Interviewer: What is the target, and where is its site?

Designer: It is a Fur family transcriptional regulator from Catenulispora. A 91-residue minibinder is modelled across several of its helices and the neighbouring strands and loops. Every structure and every effect on binding here comes from computation, not experiment.

Interviewer: The target sequence is: MPGYVTRQRQIIAECLTGHAEFITVQDLHHLMRSAGHRIGLSTVYRTLSALVAAGAADTFRDTSGVQHYRARTTGDHQHYLVCRDCGISEPVASDIVERWAEDTARRLGFAEVAHVVELSGVCRTCQKPDGLCL

The starting binder is: QDLLELVEELEEEEDEDEVMRRARRELRAYRNTPNREVRRSLDAVLWALQDEDEYEYEEEDYEENRRFRRRQFRENLRWLRRLLRRIRRNQ

The two are predicted to dock like this:
Amino acid sequence: MPGYVTRQRQIIAECLTGHAEFITVQDLHHLMRSAGHRIGLSTVYRTLSALVAAGAADTFRDTSGVQHYRARTTGDHQHYLVCRDCGISEPVASDIVERWAEDTARRLGFAEVAHVVELSGVCRTCQKPDGLCL
Amino acid sequence: QDLLELVEELEEEEDEDEVMRRARRELRAYRNTPNREVRRSLDAVLWALQDEDEYEYEEEDYEENRRFRRRQFRENLRWLRRLLRRIRRNQ
Repeated sequence: MPGYVTRQRQIIAECLTGHAEFITVQDLHHLMRSAGHRIGLSTVYRTLSALVAAGAADTFRDTSGVQHYRARTTGDHQHYLVCRDCGISEPVASDIVERWAEDTARRLGFAEVAHVVELSGVCRTCQKPDGLCL
Repeated sequence: QDLLELVEELEEEEDEDEVMRRARRELRAYRNTPNREVRRSLDAVLWALQDEDEYEYEEEDYEENRRFRRRQFRENLRWLRRLLRRIRRNQ
């Protein structure tokens, strides 16, 4: 019984890592079932939440309130520009943001500072009006 | 009638079983709303309301999964309300 849950969590983490882009719980679950995995939707949710809490995944909530997840690569603290309509993401160079955050914390006398910076927009594909047929 | 009115009524309901049952019954009528953001937000709410298939039923995890789904439903519903209010103000 215990090994079964651990194995399911490992499969979910591996699938998330292999996808490489931000993905919703629904889409990840769909991909996993299409690949032949019989893993419950709630288990996917809980595993993704646990990965975020452990610092192994990043998450953001788009303007529709839909949560997206991505595996964090090798301890990198990265920020992403994410399309709020489709979820495609680009890693962004954020050295200026990191430096500003560190300098601000030092100036104000805070230690062990964490920050959250989210960049969201509309990608080129999603900028097209939905009502136009091609 | 009005999706915002329905969502606000659902958020005020304290009975978790009643709110979930009413939401399952009434929210599906709005799946074809024209606004894309609203459709996506509503889909997230409806997704949290889906019954688990037989492969999701794990005896040791069942109650945790139920609590997690209820929390997700409430969070998604709150986001849907905020979105609908924002759209109303911009009109």

Each variant is compared with the best design so far, the template. The first swaps R to M at position 40, F to Y at 68 and W to E at 79. Binder R40 forms a salt bridge with target D62, F68 lies against target Y45 and R46, and W79 against target R61 and G65. Any binding benefit?

Designer: None. It's a large predicted liability, with no reliable placement on the target. Losing tryptophan's broad ring may contribute, but the three effects can't be separated.

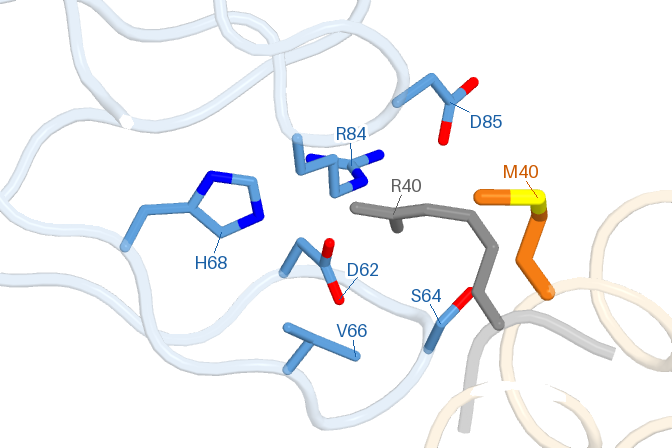
R to M at position 40, with the old side chain gray, the new one orange and target residues, including D62 and D85, blue. Dashes in these pictures mark polar contacts in a single prediction; only those that persist from model to model count as bonds in the text.

Interviewer: Next come S to H at position 41 and R to L at 86. Binder S41 hydrogen-bonds to the backbone of target S64, while R86 grazes target T63. Do the swaps disrupt association?

Designer: Yes, predicted association is severely disrupted, and the binder's position becomes uncertain. Histidine may be too bulky where serine sits against the target loop.

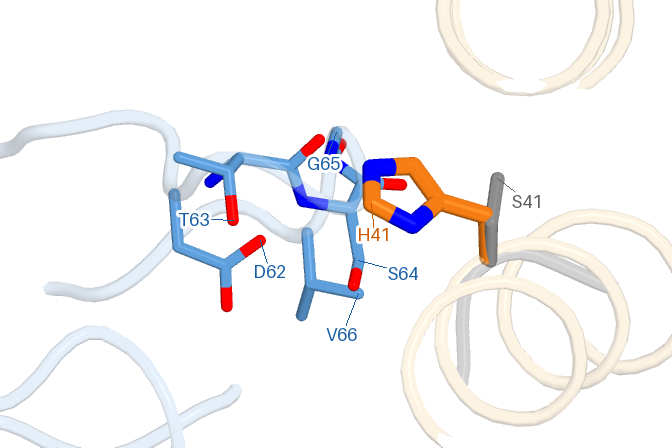
S to H at position 41, overlaid on the template's pose near target S64 and G65.

Interviewer: Take S to P at position 41, E to S at 52 and Q to M at 72. Besides S41's bond, binder E52 hydrogen-bonds to target S42, and Q72 rests on target Y45. Would you expect a destabilised complex?

Designer: Yes, it is likely destabilised, with no dependable arrangement. Proline lacks serine's hydroxyl and may distort the binder's third helix.

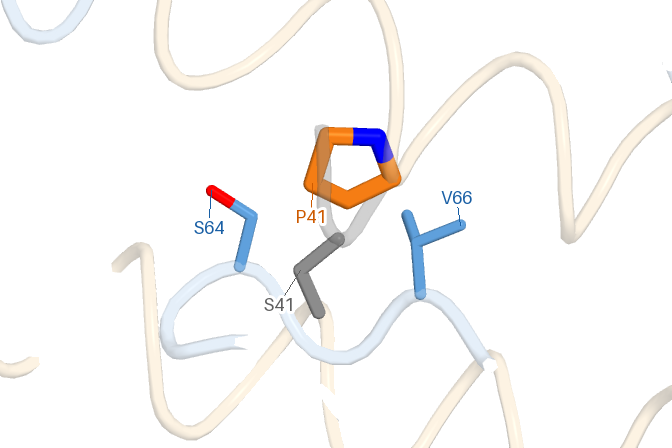
S to P at position 41, beside target S64 and V66.

Interviewer: Now R to Q at position 40, Q to V at 50 and L to N at 83. Binder R40 pairs with target D62, Q50 brushes target L41, and L83 skims target T63 and S64. Does recognition improve?

Designer: No, predicted recognition worsens. The new contacts are unclear, though neutral glutamine cannot keep the salt bridge, and asparagine may weaken the fourth helix.

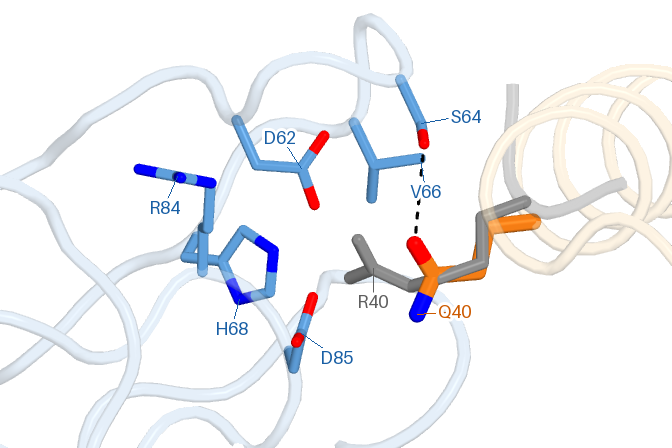
R to Q at position 40, near target D62, R84 and D85.

Interviewer: Consider R to W at position 40, F to G at 68 and R to Y at 86. The old residues meet target D62, Y45 and, faintly, T63, respectively. Does this variant gain or lose affinity?

Designer: It loses a great deal of predicted affinity and has no convincing fit. Glycine removes an aromatic surface and tends to loosen helices, while tryptophan may crowd arginine's niche.

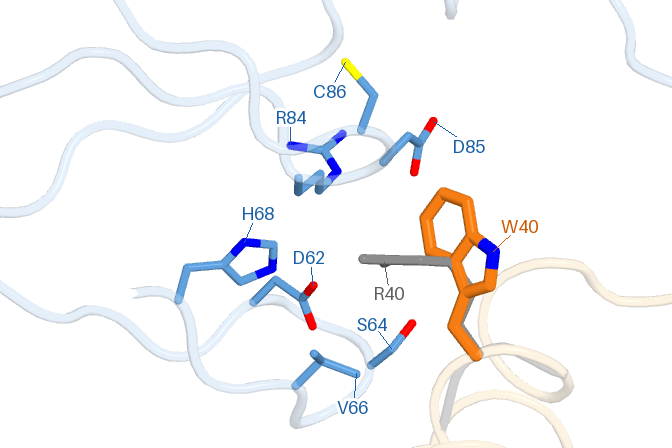
R to W at position 40, overlaid on the template's pose near target D62, V66 and D85.

Interviewer: What about E to I at position 60 and L to R at 83? Binder E60 touches target M1, and L83 just reaches target T63 and S64. Any benefit?

Designer: None, the pair is a predicted liability. No trustworthy pose emerges, and those modest original contacts don't explain the loss.

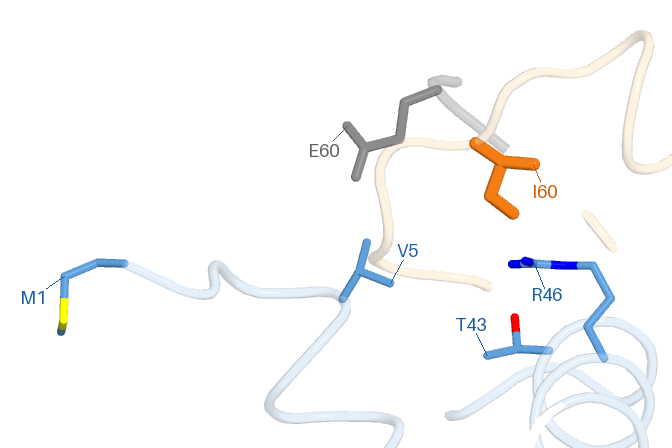
E to I at position 60, near target M1 and R46.

Interviewer: Then E to D at position 56 and Q to L at 72. Binder E56 lightly touches target G40 through S42, and Q72 leans on target Y45. Is association disrupted?

Designer: No, modelled association is about the same. Binder D56 meets target R38, while L72 leaves target Y45 and only grazes L41. Elsewhere, contact grows with target S42 and shrinks with R46, so the changes may cancel. The template stays.

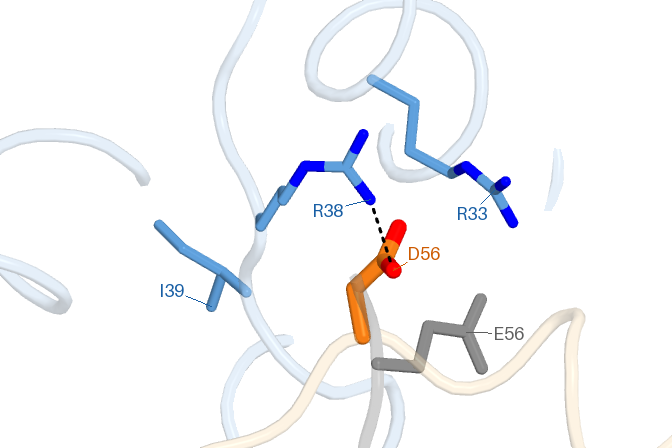
E to D at position 56, with the old binder overlaid on the new pose near target R33 and R38.

Interviewer: Next are E to Q at position 37, E to D at 60 and R to M at 69. Binder E37 hydrogen-bonds to target T63 and S64, E60 touches target M1, and R69 sits against target S42. Do these confer improved recognition?

Designer: Yes, predicted recognition improves greatly, and this becomes the template. Binder Q37 keeps the bond to target T63, D60 has no lasting partner, and M69 stays against target S42. Binder R40 gains contact with target V66 but loses a bond to R84. Neutral residues at 37 and 69 may be easier to bury than charged ones, though no swap earns the credit alone.

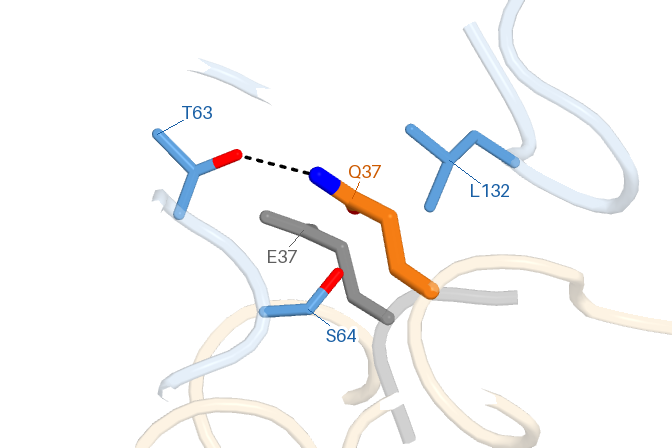
E to Q at position 37, beside target T63 and S64.

Interviewer: On that template, take R to Y at position 36 and Q to W at 72. Binder R36 contacts target D130, and Q72 target Y45. Would you expect destabilisation?

Designer: Yes, the complex is likely destabilised. Binder W72 reaches target V25, L41 and Y45, but Y36 holds nothing steadily, the binder shifts, and its R40 loses a bond to the backbone of target D85. The bulky ring may gain local contact at the expense of overall fit.

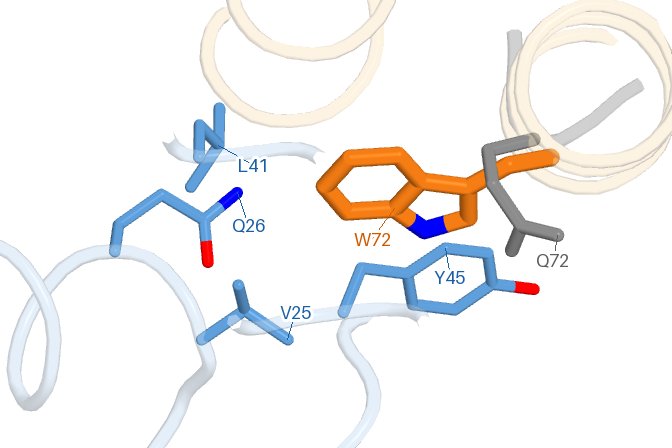
Q to W at position 72, among target V25, L41 and Y45.

Interviewer: Now E to F at position 52, E to L at 58 and W to S at 79. Binder E52 hydrogen-bonds to target S42, E58 touches target Q8, and W79 covers target R61 and G65. Is affinity gained or lost?

Designer: Predicted affinity falls sharply, leaving the binding geometry unresolved. Phenylalanine cannot make glutamate's hydrogen bonds, and serine cannot cover tryptophan's footprint; either could matter.

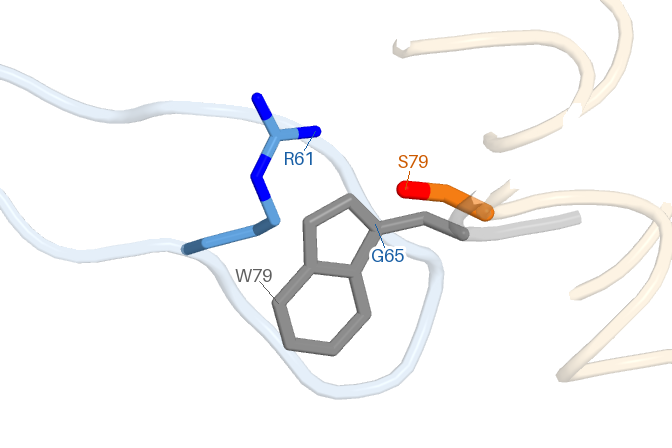
W to S at position 79, beside target R61 and G65.

Interviewer: Another variant pairs R to M at position 40 with W to F at 47. Binder R40 bonds to target D62, S64 and D85, and W47 lies on target V25, Q26, L41 and Y45. Any binding benefit?

Designer: No predicted benefit, no harm, so the template stands. Binder M40 makes only glancing contacts, while F47 keeps tryptophan's partners and adds target H29. Either arginine is dispensable here or the smaller ring compensates for its loss.

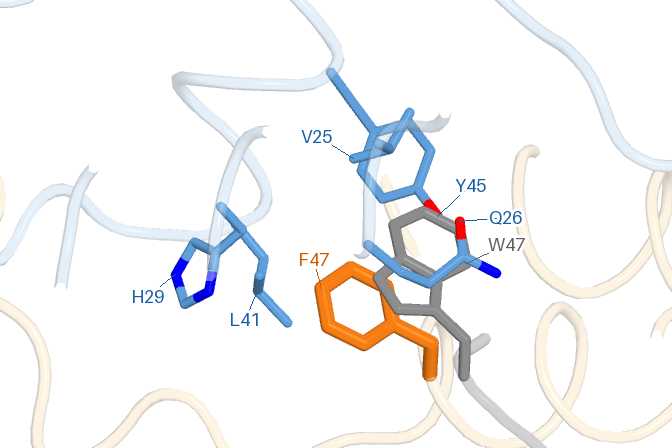
W to F at position 47, among target Q26, H29, L41 and Y45.

Interviewer: How about R to S at position 40 and N to D at 65? Binder R40 has those same bonds, and N65 touches target S42 and hydrogen-bonds to target R46. Does this disrupt association?

Designer: Yes, severely, by the prediction. Binder D65 bonds to target S42 and forms a salt bridge with R46, yet binder S40 scarcely reaches target S64 and V66. Serine may leave a gap that methionine partly fills, or burying aspartate may be costly.

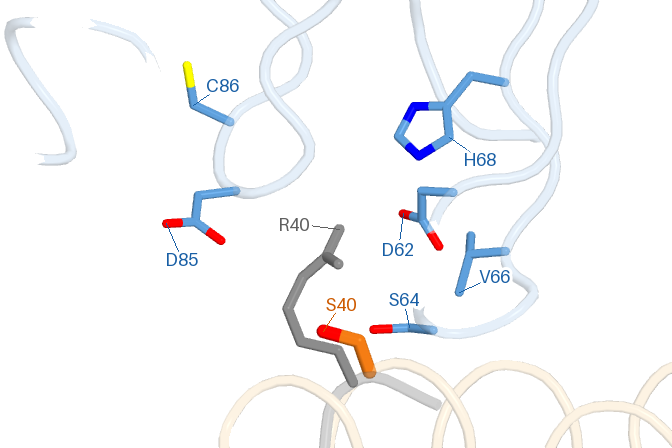
R to S at position 40, near target D62, S64 and V66.

Interviewer: Take R to E at position 36 and E to L at 56. Binder R36 meets target D130, and E56 brushes target Q8 and R38 through G40. Should the complex be less stable?

Designer: Yes, it likely is. Neither new residue keeps a steady contact, and the binder shifts, its F68 reaching target S49 while its R40 loses contact with target V66 and the bond to D85. Repulsion between the new glutamate and target D130 may contribute.

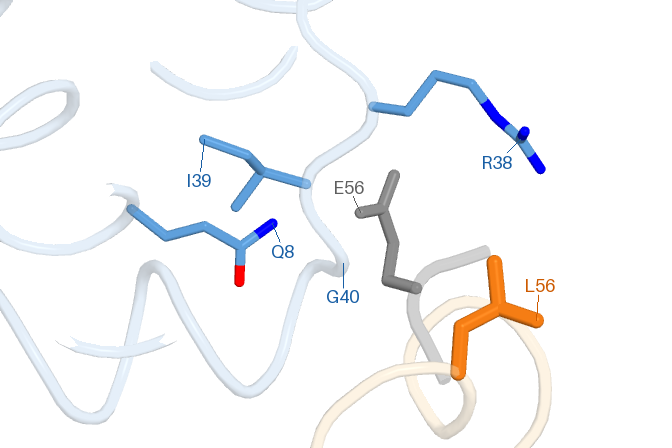
E to L at position 56, near target Q8 and R38.

Interviewer: Next, Q to W at position 50 and N to Y at 65. Binder Q50 rests on target L41, and N65 engages target S42 and R46. Is recognition improved?

Designer: No, computed recognition is far worse, without a credible bound arrangement. Large rings may not fit where these smaller amides sit.

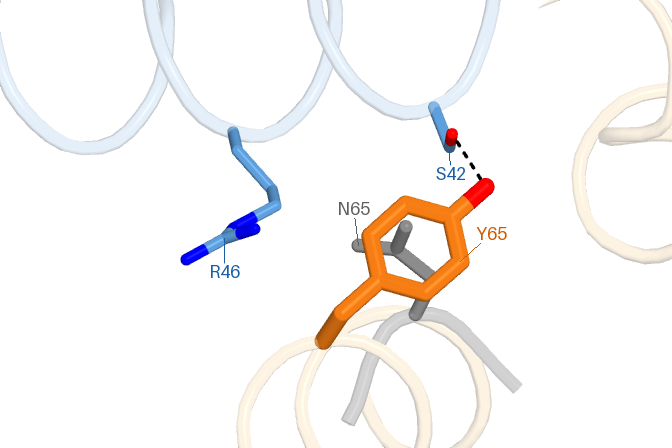
N to Y at position 65, beside target S42 and R46.

Interviewer: Consider W to Y at position 47 and D to E at 60. Binder W47 contacts target V25, Q26, L41 and Y45, while D60 has no regular partner. Does affinity rise or fall?

Designer: It gains predicted affinity and becomes the template. Binder Y47 nestles against target Q26, H29, H30 and L41, and hydrogen-bonds to H29. The restored E60 makes no steady contact, so tyrosine, offering both a ring and a hydroxyl to this partly polar patch, is the likelier cause.

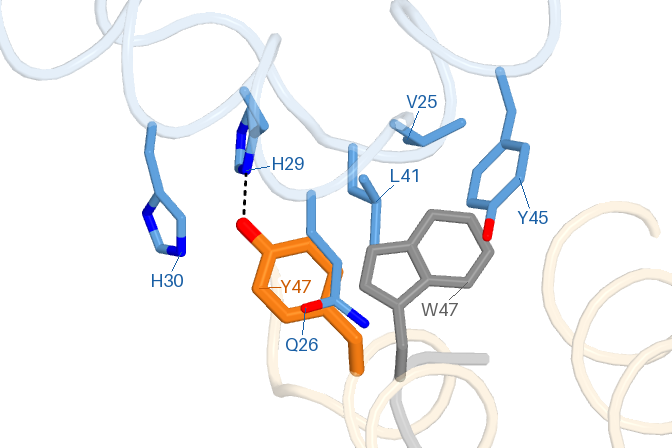
W to Y at position 47, among target Q26, H29, H30 and L41.

Interviewer: And E to R at position 26 with E to D at 59? Neither binder glutamate consistently touches the target. Any benefit?

Designer: Neither benefit nor harm is predicted, and the template stays. The replacements also lack lasting contacts, which probably explains it, although a few contacts elsewhere come and go.

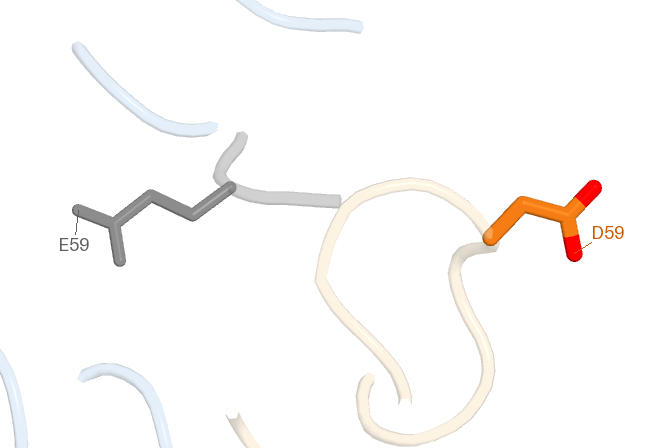
E to D at position 59, with the old binder overlaid on the new pose and no target residue close enough to draw.

Interviewer: Which design is best overall?

Designer: The one carrying E to Q at position 37, W to Y at 47 and R to M at 69, with position 60 back to E. Its predicted binding is far better than the start's, with moderate confidence in the interface.

Its sequence is: QDLLELVEELEEEEDEDEVMRRARRELRAYRNTPNRQVRRSLDAVLYALQDEDEYEYEEEDYEENRRFMRRQFRENLRWLRRLLRRIRRNQ

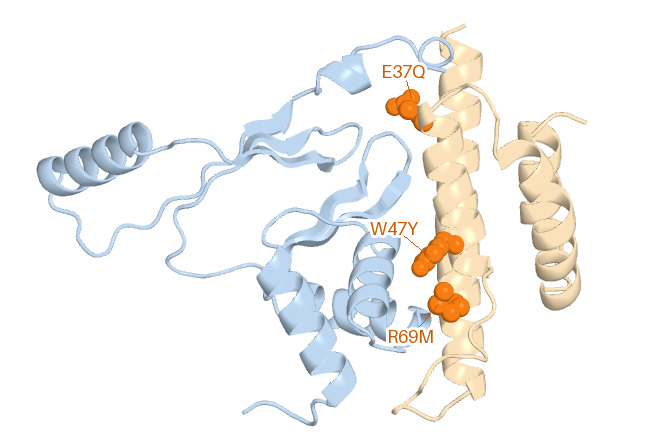
The final complex, with the target pale blue, the binder pale orange and side chains that differ from the start as orange spheres.

Interviewer: So what does this target want from a binder?

Designer: On the binder's third helix, the predictions favor a neutral amide at 37 for target T63, a small hydrogen-bonding residue at 41 for target S64, and tyrosine at 47 for target H29. Arginine at 40 links target D62 to the backbone around D85, though methionine is tolerated alongside F47. In the following loop, glutamate at 52 suits target S42.

On the fourth helix, they favor asparagine at 65 for target R46, phenylalanine at 68 and methionine at 69 against target Y45, and tryptophan at 79 over target R61. They argue against short residues at 40, proline or bulk at 41, large rings at 50, 65 and 72, and removing the rings at 68 and 79. Because every variant combines swaps, each of these preferences is an inference.